Designing a nanobody against a rhizobial cold-shock domain protein

A phenylalanine on a loop is the landmark of this site on a CSD (cold-shock domain) protein from the Sinorhizobium/Ensifer group. Nearby lie a helical stretch and a second loop. The binder is a nanobody, numbered sequentially along its chain. Every structure and binding outcome here comes from computer prediction, not measurement.

Target sequence: MITGTIMRFDFNRGYGFVKPEDGSRAVYVDARALYRSGIKSIFPGQTFRFEIWKDEKGRIAARNLRL

Starting nanobody: EVQLVESGGGLVQPGGSLRLSCAASGGTISNAVMGWFRQAPGKEREFVAAILVRYALVAYADSVKGRFTISADNSKNTAYLQMNSLKPEDTAVYYCAKYGRYGPADWGQGTLVTVSS

Modelled complex:
């Protein structure tokens, strides 16, 4: 698992990005991933532990997010 | 075109509670972002809360965090705002909005909330 900070989440588009604390490339996260992780509310600067995976569209994305 | 009708406003003492409703017709809210905004006399309309209904993902303005709860009921095509621990500075006309492609697009007429001194 990797620790990172949500930068911006666009509610209208349903996605955002998590910046890993190790300085690596920001990782895509969407409302479905948050829902499956049990995350019900978000705010800028919120920290998560998460896994990186390659989704169905080939994107490098976050899943299994935990506070 | 979606029509939104707010209700539940009124006069309440500081520390009190109110529940606002926003009934939608002419379109479903189940895949929408619904929001609550408020406008105090002499001020610009400000964001209060939003919900991405499909996933029940919520966000709040800092000034209402911990006191207000946004929710939605798909079976009633209605969004709600539960307001607890009300303060005089919460006095405003509260508006419900359904977001379009570029942000809030459809608006209700508003419901007045007065929190007396």
């Amino acid at each position: 698992m990797i620790t990172g900070t949500i930068m911006r989440f666009d509610f209208n588009r349903g996605y955002g990005f998590v910046k890993p604390e190790d300085g690596s490339r920001a990782v895509y996260v969407d409302a479905r991933a948050l829902y499956r992780s049990g995350i019900k509310s978000i705010f800028p600067g919120q920290t998560f532990r998460f896994e990186i995976w390659k989704d169905e569209k080939g994107r490098i994305a976050a899943r299994n997010l935990r506070l | 075109e979606v029509q939104l009708v707010e209700s539940g406003g009124g006069l309440v003492q500081p520390g009190g509670s109110l529940r606002l409703s926003c009934a939608a017709s002419g379109g479903t809210i189940s895949n929408a972002v619904m929001g609550w905004f408020r406008q105090a006399p002499g001020k610009e309309r400000e964001f209060v809360a939003a919900i991405l209904v499909r996933y029940a993902l919520v966000a709040y303005a800092d000034s209402v965090k911990g006191r207000f709860t946004i929710s939605a009921d798909n079976s009633k095509n209605t969004a709600y705002l539960q307001m607890n621990s009300l303060k005089p500075e919460d006095t405003a006309v509260y508006y419900c909005a359904k977001y379009g492609r570029y942000g809030p697009a459809d608006w209700g007429q508003g419901t007045l909330v007065t929190v007396s001194s």

That phenylalanine is target Phe11, and at the start the binder's Val33 (CDR1) and Leu52, Leu57 and Ala59 (CDR2) gather around it. Leu57 also reaches target Phe9, Leu34, Ser41 and Ile42. Binder Tyr55 lies against the helix, Val58 meets the second loop, and Gly100 and Arg101 (CDR3) hydrogen-bond through their backbones to target Asn12. Each variant is built from and compared with the reference, the best design so far.

The first variant combines Y55W, V58G and Y102D, and is a better predicted binder than the start. Trp55 covers target Ala31, Arg32 and Tyr35, as tyrosine did, but with a broader ring. Gly58 gives up valine's contact with target Ser41, keeps the backbone hydrogen bond to Lys40 and adds one to Ile42, while framework Tyr60 now rests on Ser41. Losing the side chain may let the backbones pair more closely, though no change can be credited alone. CDR3 position 102 only grazes target Asn12 either way. This variant becomes the reference.

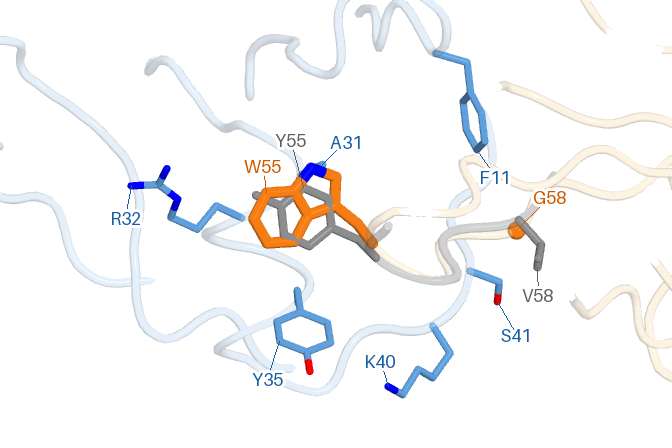
V58G and Y55W, with old side chains in gray, new ones in orange and target residues, including Tyr35, Lys40 and Ser41, in blue. Dashes in these pictures mark polar contacts in a single prediction; the text counts only contacts that most of the models share.

V33L, made alone, is predicted to strengthen binding. Both side chains touch target Phe11, but leucine is longer and plausibly fits the ring more snugly. The gain comes even though binder Arg101 loses its hydrogen bond to target Asn12. Leu33 joins the reference.

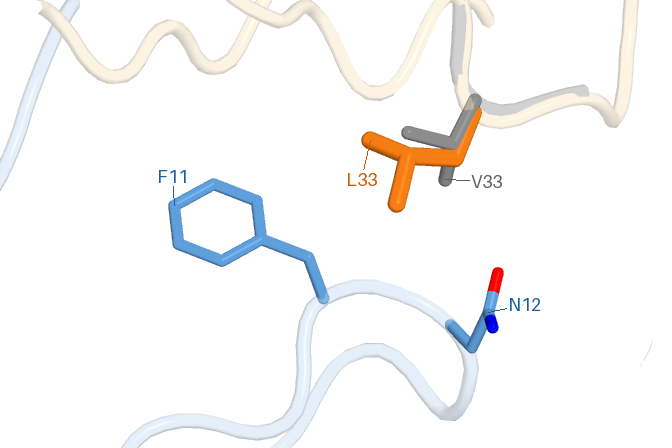
V33L beside target Phe11 and Asn12.

Together, A56Q and G100Y give a poorer predicted binder. CDR2 position 56 merely brushes target Lys40 before and after. Tyr100 lacks glycine's backbone hydrogen bond to target Asn12, perhaps because the loop needs glycine's flexibility to make it. Neither change is kept.

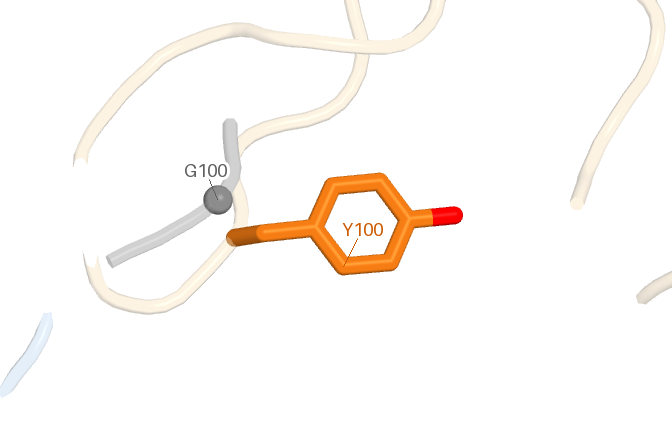
G100Y, with no target residue near enough to be drawn.

Pairing L33I with G58E is predicted to weaken binding greatly. Ile33 still meets target Phe11 and adds Asn12. Glu58 keeps the backbone bond to target Lys40 but loses the one to Ile42, and binder Tyr60 leaves Ser41. Disturbed backbone pairing is a likely cause, although isoleucine may contribute. The reference stands.

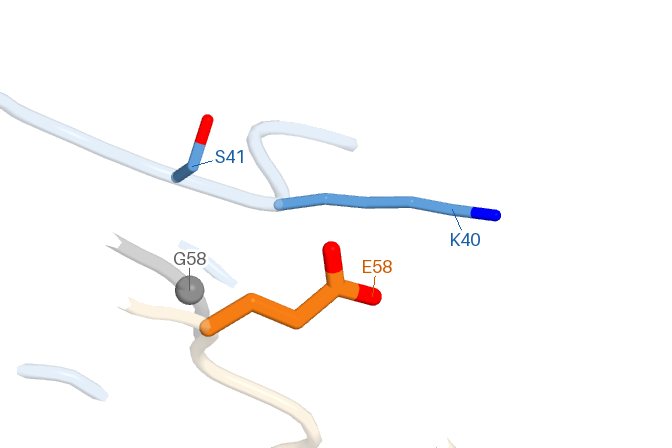
G58E beside target Lys40 and Ser41.

With W55F, A56G and G58K, the nanobody is a much poorer predicted binder. It cannot be placed reliably on the target, so there are no new contacts to read. Phenylalanine offers the helix less surface than tryptophan, and lysine brings bulk and positive charge near target Lys40. Either could matter, and all three changes are dropped.

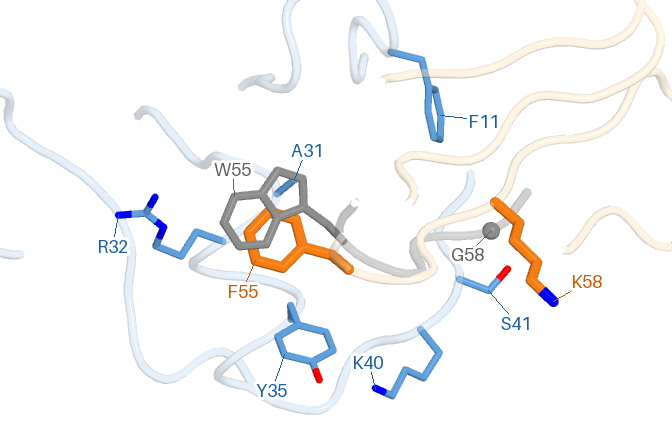
W55F and G58K with target Arg32, Tyr35, Lys40 and Ser41.

L33D, L52Y and R101A together are predicted to weaken binding sharply, and the complex becomes uncertain. Aspartate puts a charge where Leu33 touched target Phe11, a plausible penalty. Tyrosine enlarges binder Leu52, which in the reference only skims target Phe11, Gly14 and Ala31. Any relief from removing Arg101's charge near target Arg13 is not enough, and the variant is set aside.

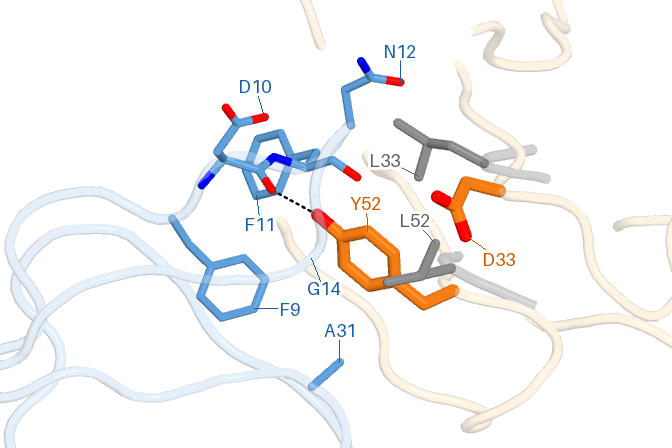
L52Y and L33D near target Phe11, Asn12, Gly14 and Ala31.

A variant carrying A56Q and L57Y is a far poorer predicted binder, with no dependable position on the target. Binder Leu57 normally sits among target Phe9, Phe11, Leu34, Ser41 and Ile42, a mostly hydrophobic pocket that may not admit a rigid ring. Gln56 appeared earlier without unsettling the complex, so suspicion falls on the tyrosine. Both are discarded.

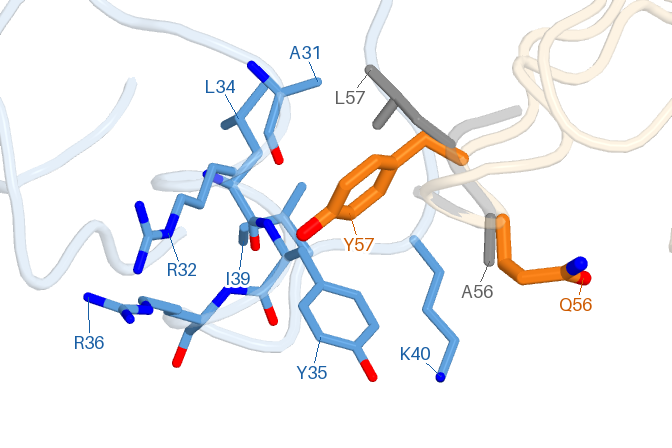
L57Y and A56Q overlaid on the earlier design's pose, with target Leu34, Tyr35, Ile39 and Lys40.

A56Y with L57M is predicted to weaken binding severely, again leaving the arrangement unresolved. Methionine is hydrophobic but unbranched, and might fill the pocket less well than leucine. The bulky Tyr56 near target Lys40 could also be responsible. The reference is unchanged.

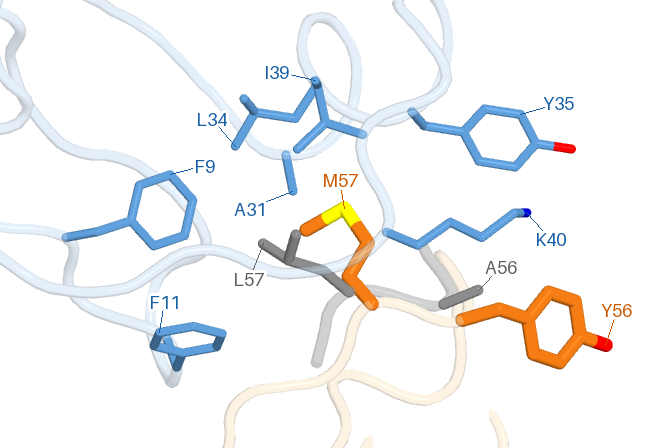
L57M and A56Y overlaid on the earlier design's pose, with target Phe9, Phe11, Leu34 and Lys40.

The changes L52P and Y99F make a much poorer predicted binder that has no reliable placement. Binder Leu52 and Tyr99 (CDR3) touch the target only lightly, at Phe11 and Asn12 respectively, so lost contacts explain little. Proline restricts the backbone and may distort CDR2. Neither change is adopted.

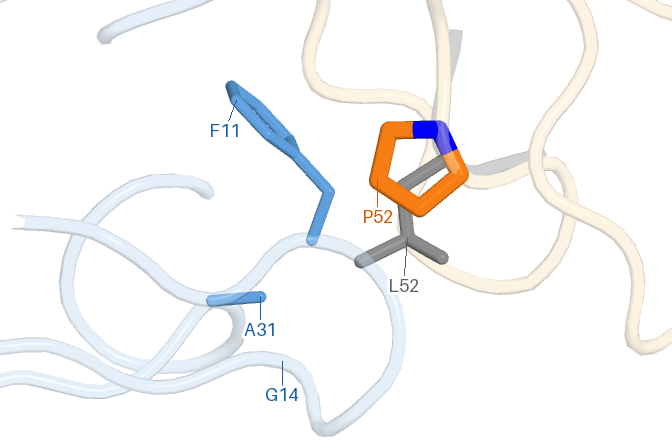
L52P beside target Phe11, Gly14 and Ala31.

Predicted binding weakens greatly with V53L, W55Q and A56G, and no trustworthy complex emerges. Binder Val53 had no consistent target contact, whereas Trp55 lay across the helix. A flexible, polar glutamine is probably a poor substitute for that ring, though Gly56 might also loosen the loop. The reference stays.

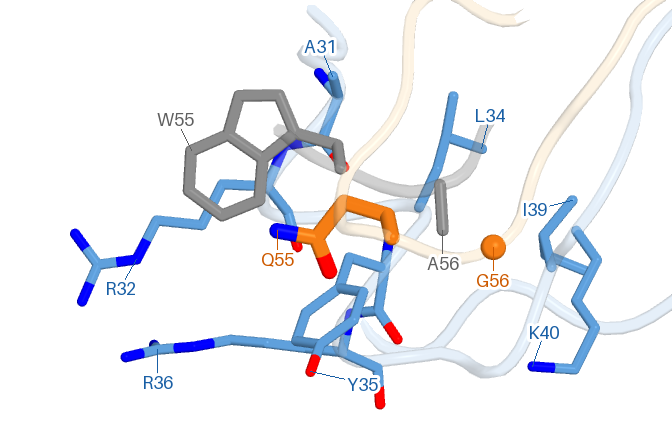
W55Q and A56G overlaid on the earlier design's pose, with target Ala31, Arg32 and Tyr35.

On its own, A59F yields a far poorer predicted binder. Alanine touched just target Phe11, while phenylalanine also reaches Ile42, Phe43 and Pro44. Binder Leu57 adds target Ala31, and Arg101 regains its bond to Asn12. These extra contacts do not explain the loss, but the large ring may strain a close fit. More contact need not mean a better design, and Ala59 is retained.

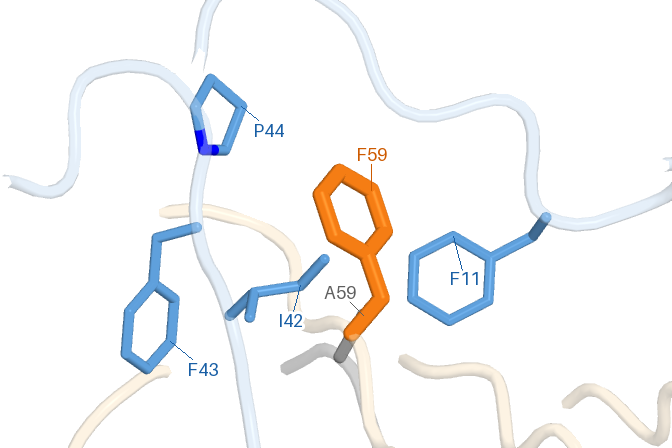
A59F among target Phe11, Ile42, Phe43 and Pro44.

Combining L33R and L57V is predicted to weaken binding drastically, leaving no credible bound arrangement. Arginine brings charge to the hydrophobic contact with target Phe11, and valine is probably too short to fill Leu57's pocket. Their effects cannot be separated, and both leucines stay.

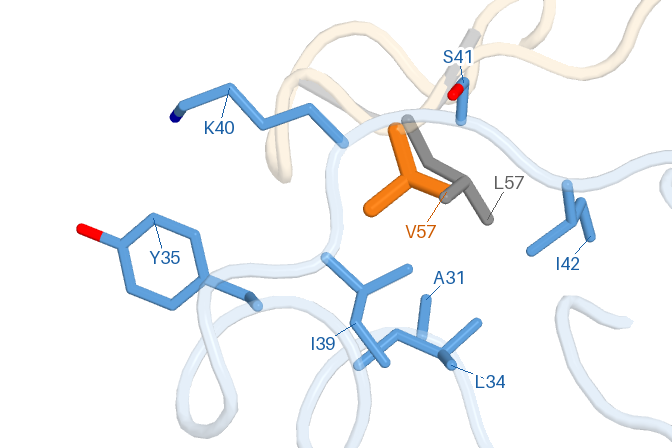
L57V with target Leu34, Ile39, Ser41 and Ile42.

The variant with A59L, Y99H and G100L is a much poorer predicted binder. Leu59 still touches target Phe11 and His99 gains a hydrogen bond to Asn12, but Leu100 loses glycine's bond and makes no lasting target contact. This fits the earlier signs that binder positions 59 and 100 favor small residues. Nothing is carried forward.

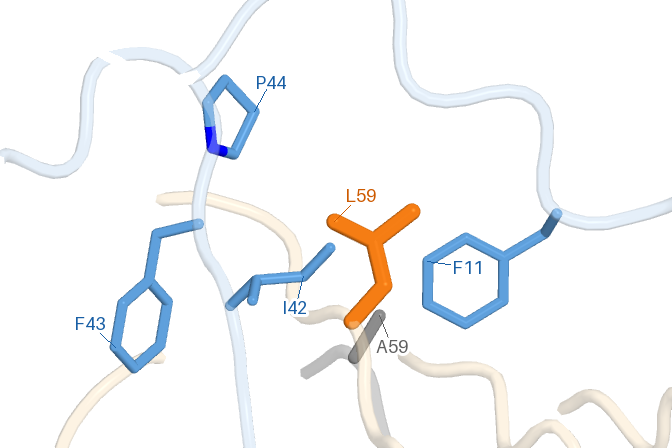
A59L near target Phe11, Ile42, Phe43 and Pro44.

A56D, G58L and Y99N are jointly predicted to weaken binding by a wide margin, and the nanobody's position is uncertain. Binder residues 56 and 99 made only glancing contacts. The likelier culprit is Leu58, which adds bulk where glycine paired with the backbone of target Lys40 and Ile42. The reference holds.

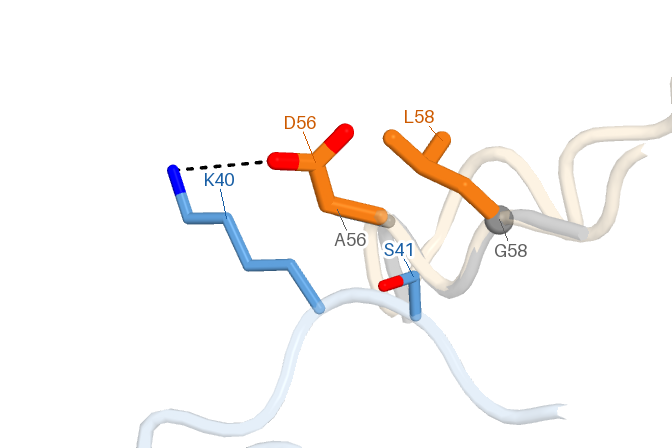
G58L and A56D beside target Lys40 and Ser41.

Making W55S and G58K produces a far poorer predicted binder, without a well-defined complex. Serine is too small to cover the helix as tryptophan does, and lysine may again disturb the backbone pairing. Since both changes hit close contacts, neither can be singled out, and neither is kept.

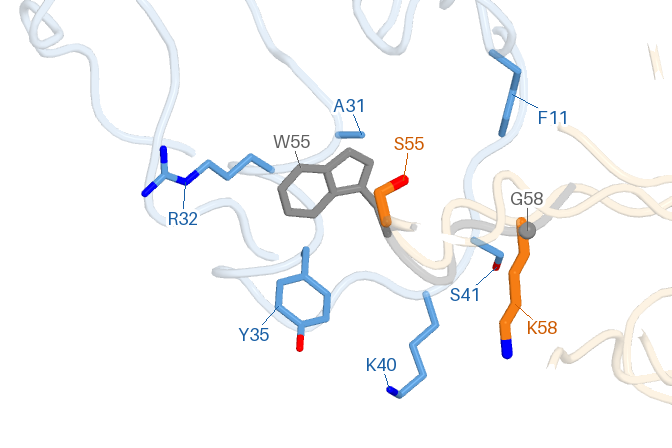
W55S and G58K overlaid on the earlier design's pose, with target Arg32, Tyr35, Lys40 and Ser41.

L33V, A56G and G58V, which include a return to two starting valines, are predicted to weaken binding substantially. Val33 still touches target Phe11, Gly56 still brushes Lys40, and Arg101 recovers its bond to Asn12. Val58 keeps both backbone bonds and meets target Ser41, which binder Tyr60 no longer touches. Undoing the helpful Leu33 probably accounts for some of the loss, but the contacts hardly explain its size. The variant is dropped.

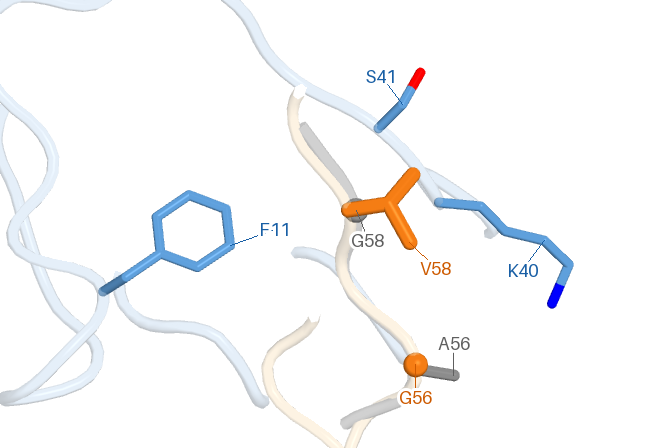
G58V and A56G with target Phe11, Lys40 and Ser41.

L57Y by itself makes a much poorer predicted binder, one that cannot be reliably placed. Tyrosine here is therefore harmful even without Gln56. The pocket around target Phe9, Leu34 and Ile42 seems to suit leucine's particular size and shape, so Leu57 remains.

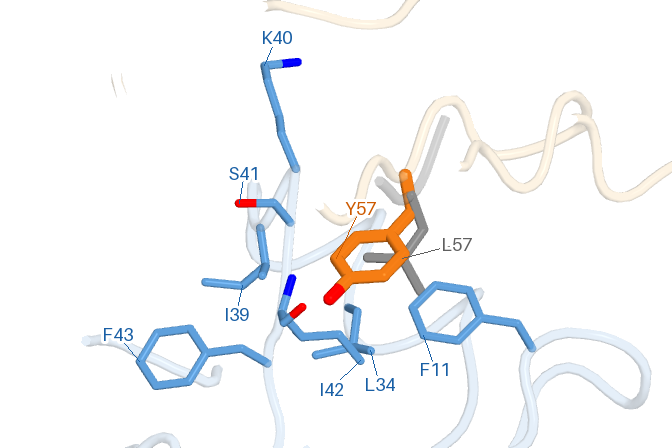
L57Y overlaid on the earlier design's pose, with target Phe11, Leu34, Ser41 and Ile42.

A56R with Y99W is predicted to strengthen binding. Trp99 lies firmly against target Asn12, which tyrosine only grazed, and Arg101's backbone bond to Asn12 returns. Arg56 lightly touches target Tyr35 as well as Lys40. The broader ring may steady CDR3, although the changes are not tested separately. Both enter the reference.

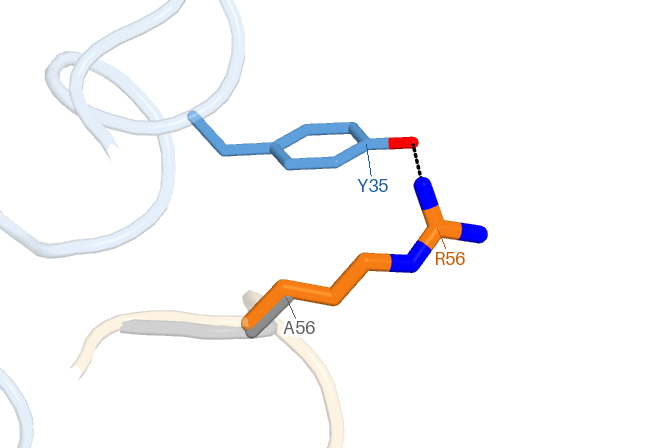
A56R beside target Tyr35.

This is the best design overall, a far better predicted binder than the start, with a confidently modelled interface. It carries V33L, Y55W, A56R, V58G, Y99W and Y102D.

Final nanobody: EVQLVESGGGLVQPGGSLRLSCAASGGTISNALMGWFRQAPGKEREFVAAILVRWRLGAYADSVKGRFTISADNSKNTAYLQMNSLKPEDTAVYYCAKWGRDGPADWGQGTLVTVSS

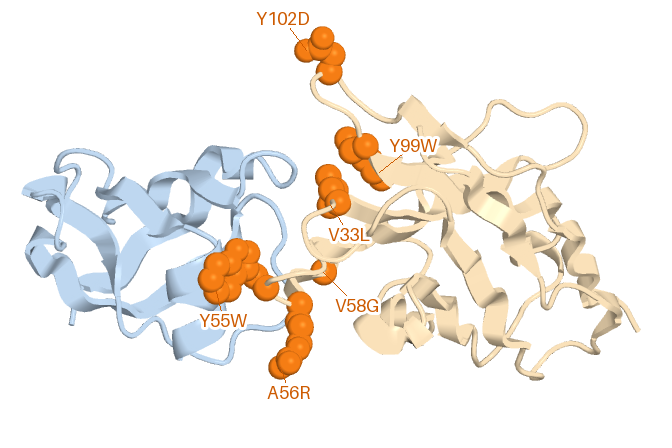
The whole final complex, with the target in pale blue, the binder in pale orange and side chains that differ from the start as orange spheres.

The predictions favor a closely fitted hydrophobic surface around target Phe11. The firmest evidence, from single changes, supports leucine over valine at binder position 33, leucine over tyrosine in the pocket at 57, and alanine over phenylalanine at 59.

Combined changes suggest the rest. The target's helix favors a broad aromatic, Trp55. The backbone of target Lys40 and Ile42 pairs well with Gly58, with Tyr60 resting on Ser41. Target Asn12 suits a large ring at binder position 99 and glycine at 100, whose backbone bonds to it alongside that of Arg101. Arginine is accommodated at the peripheral position 56.

The predictions argue against charge at binder position 33, proline or tyrosine at 52, smaller residues at 55, replacing Leu57, and added bulk at 58, 59 or 100, though most of these were tried only alongside other changes.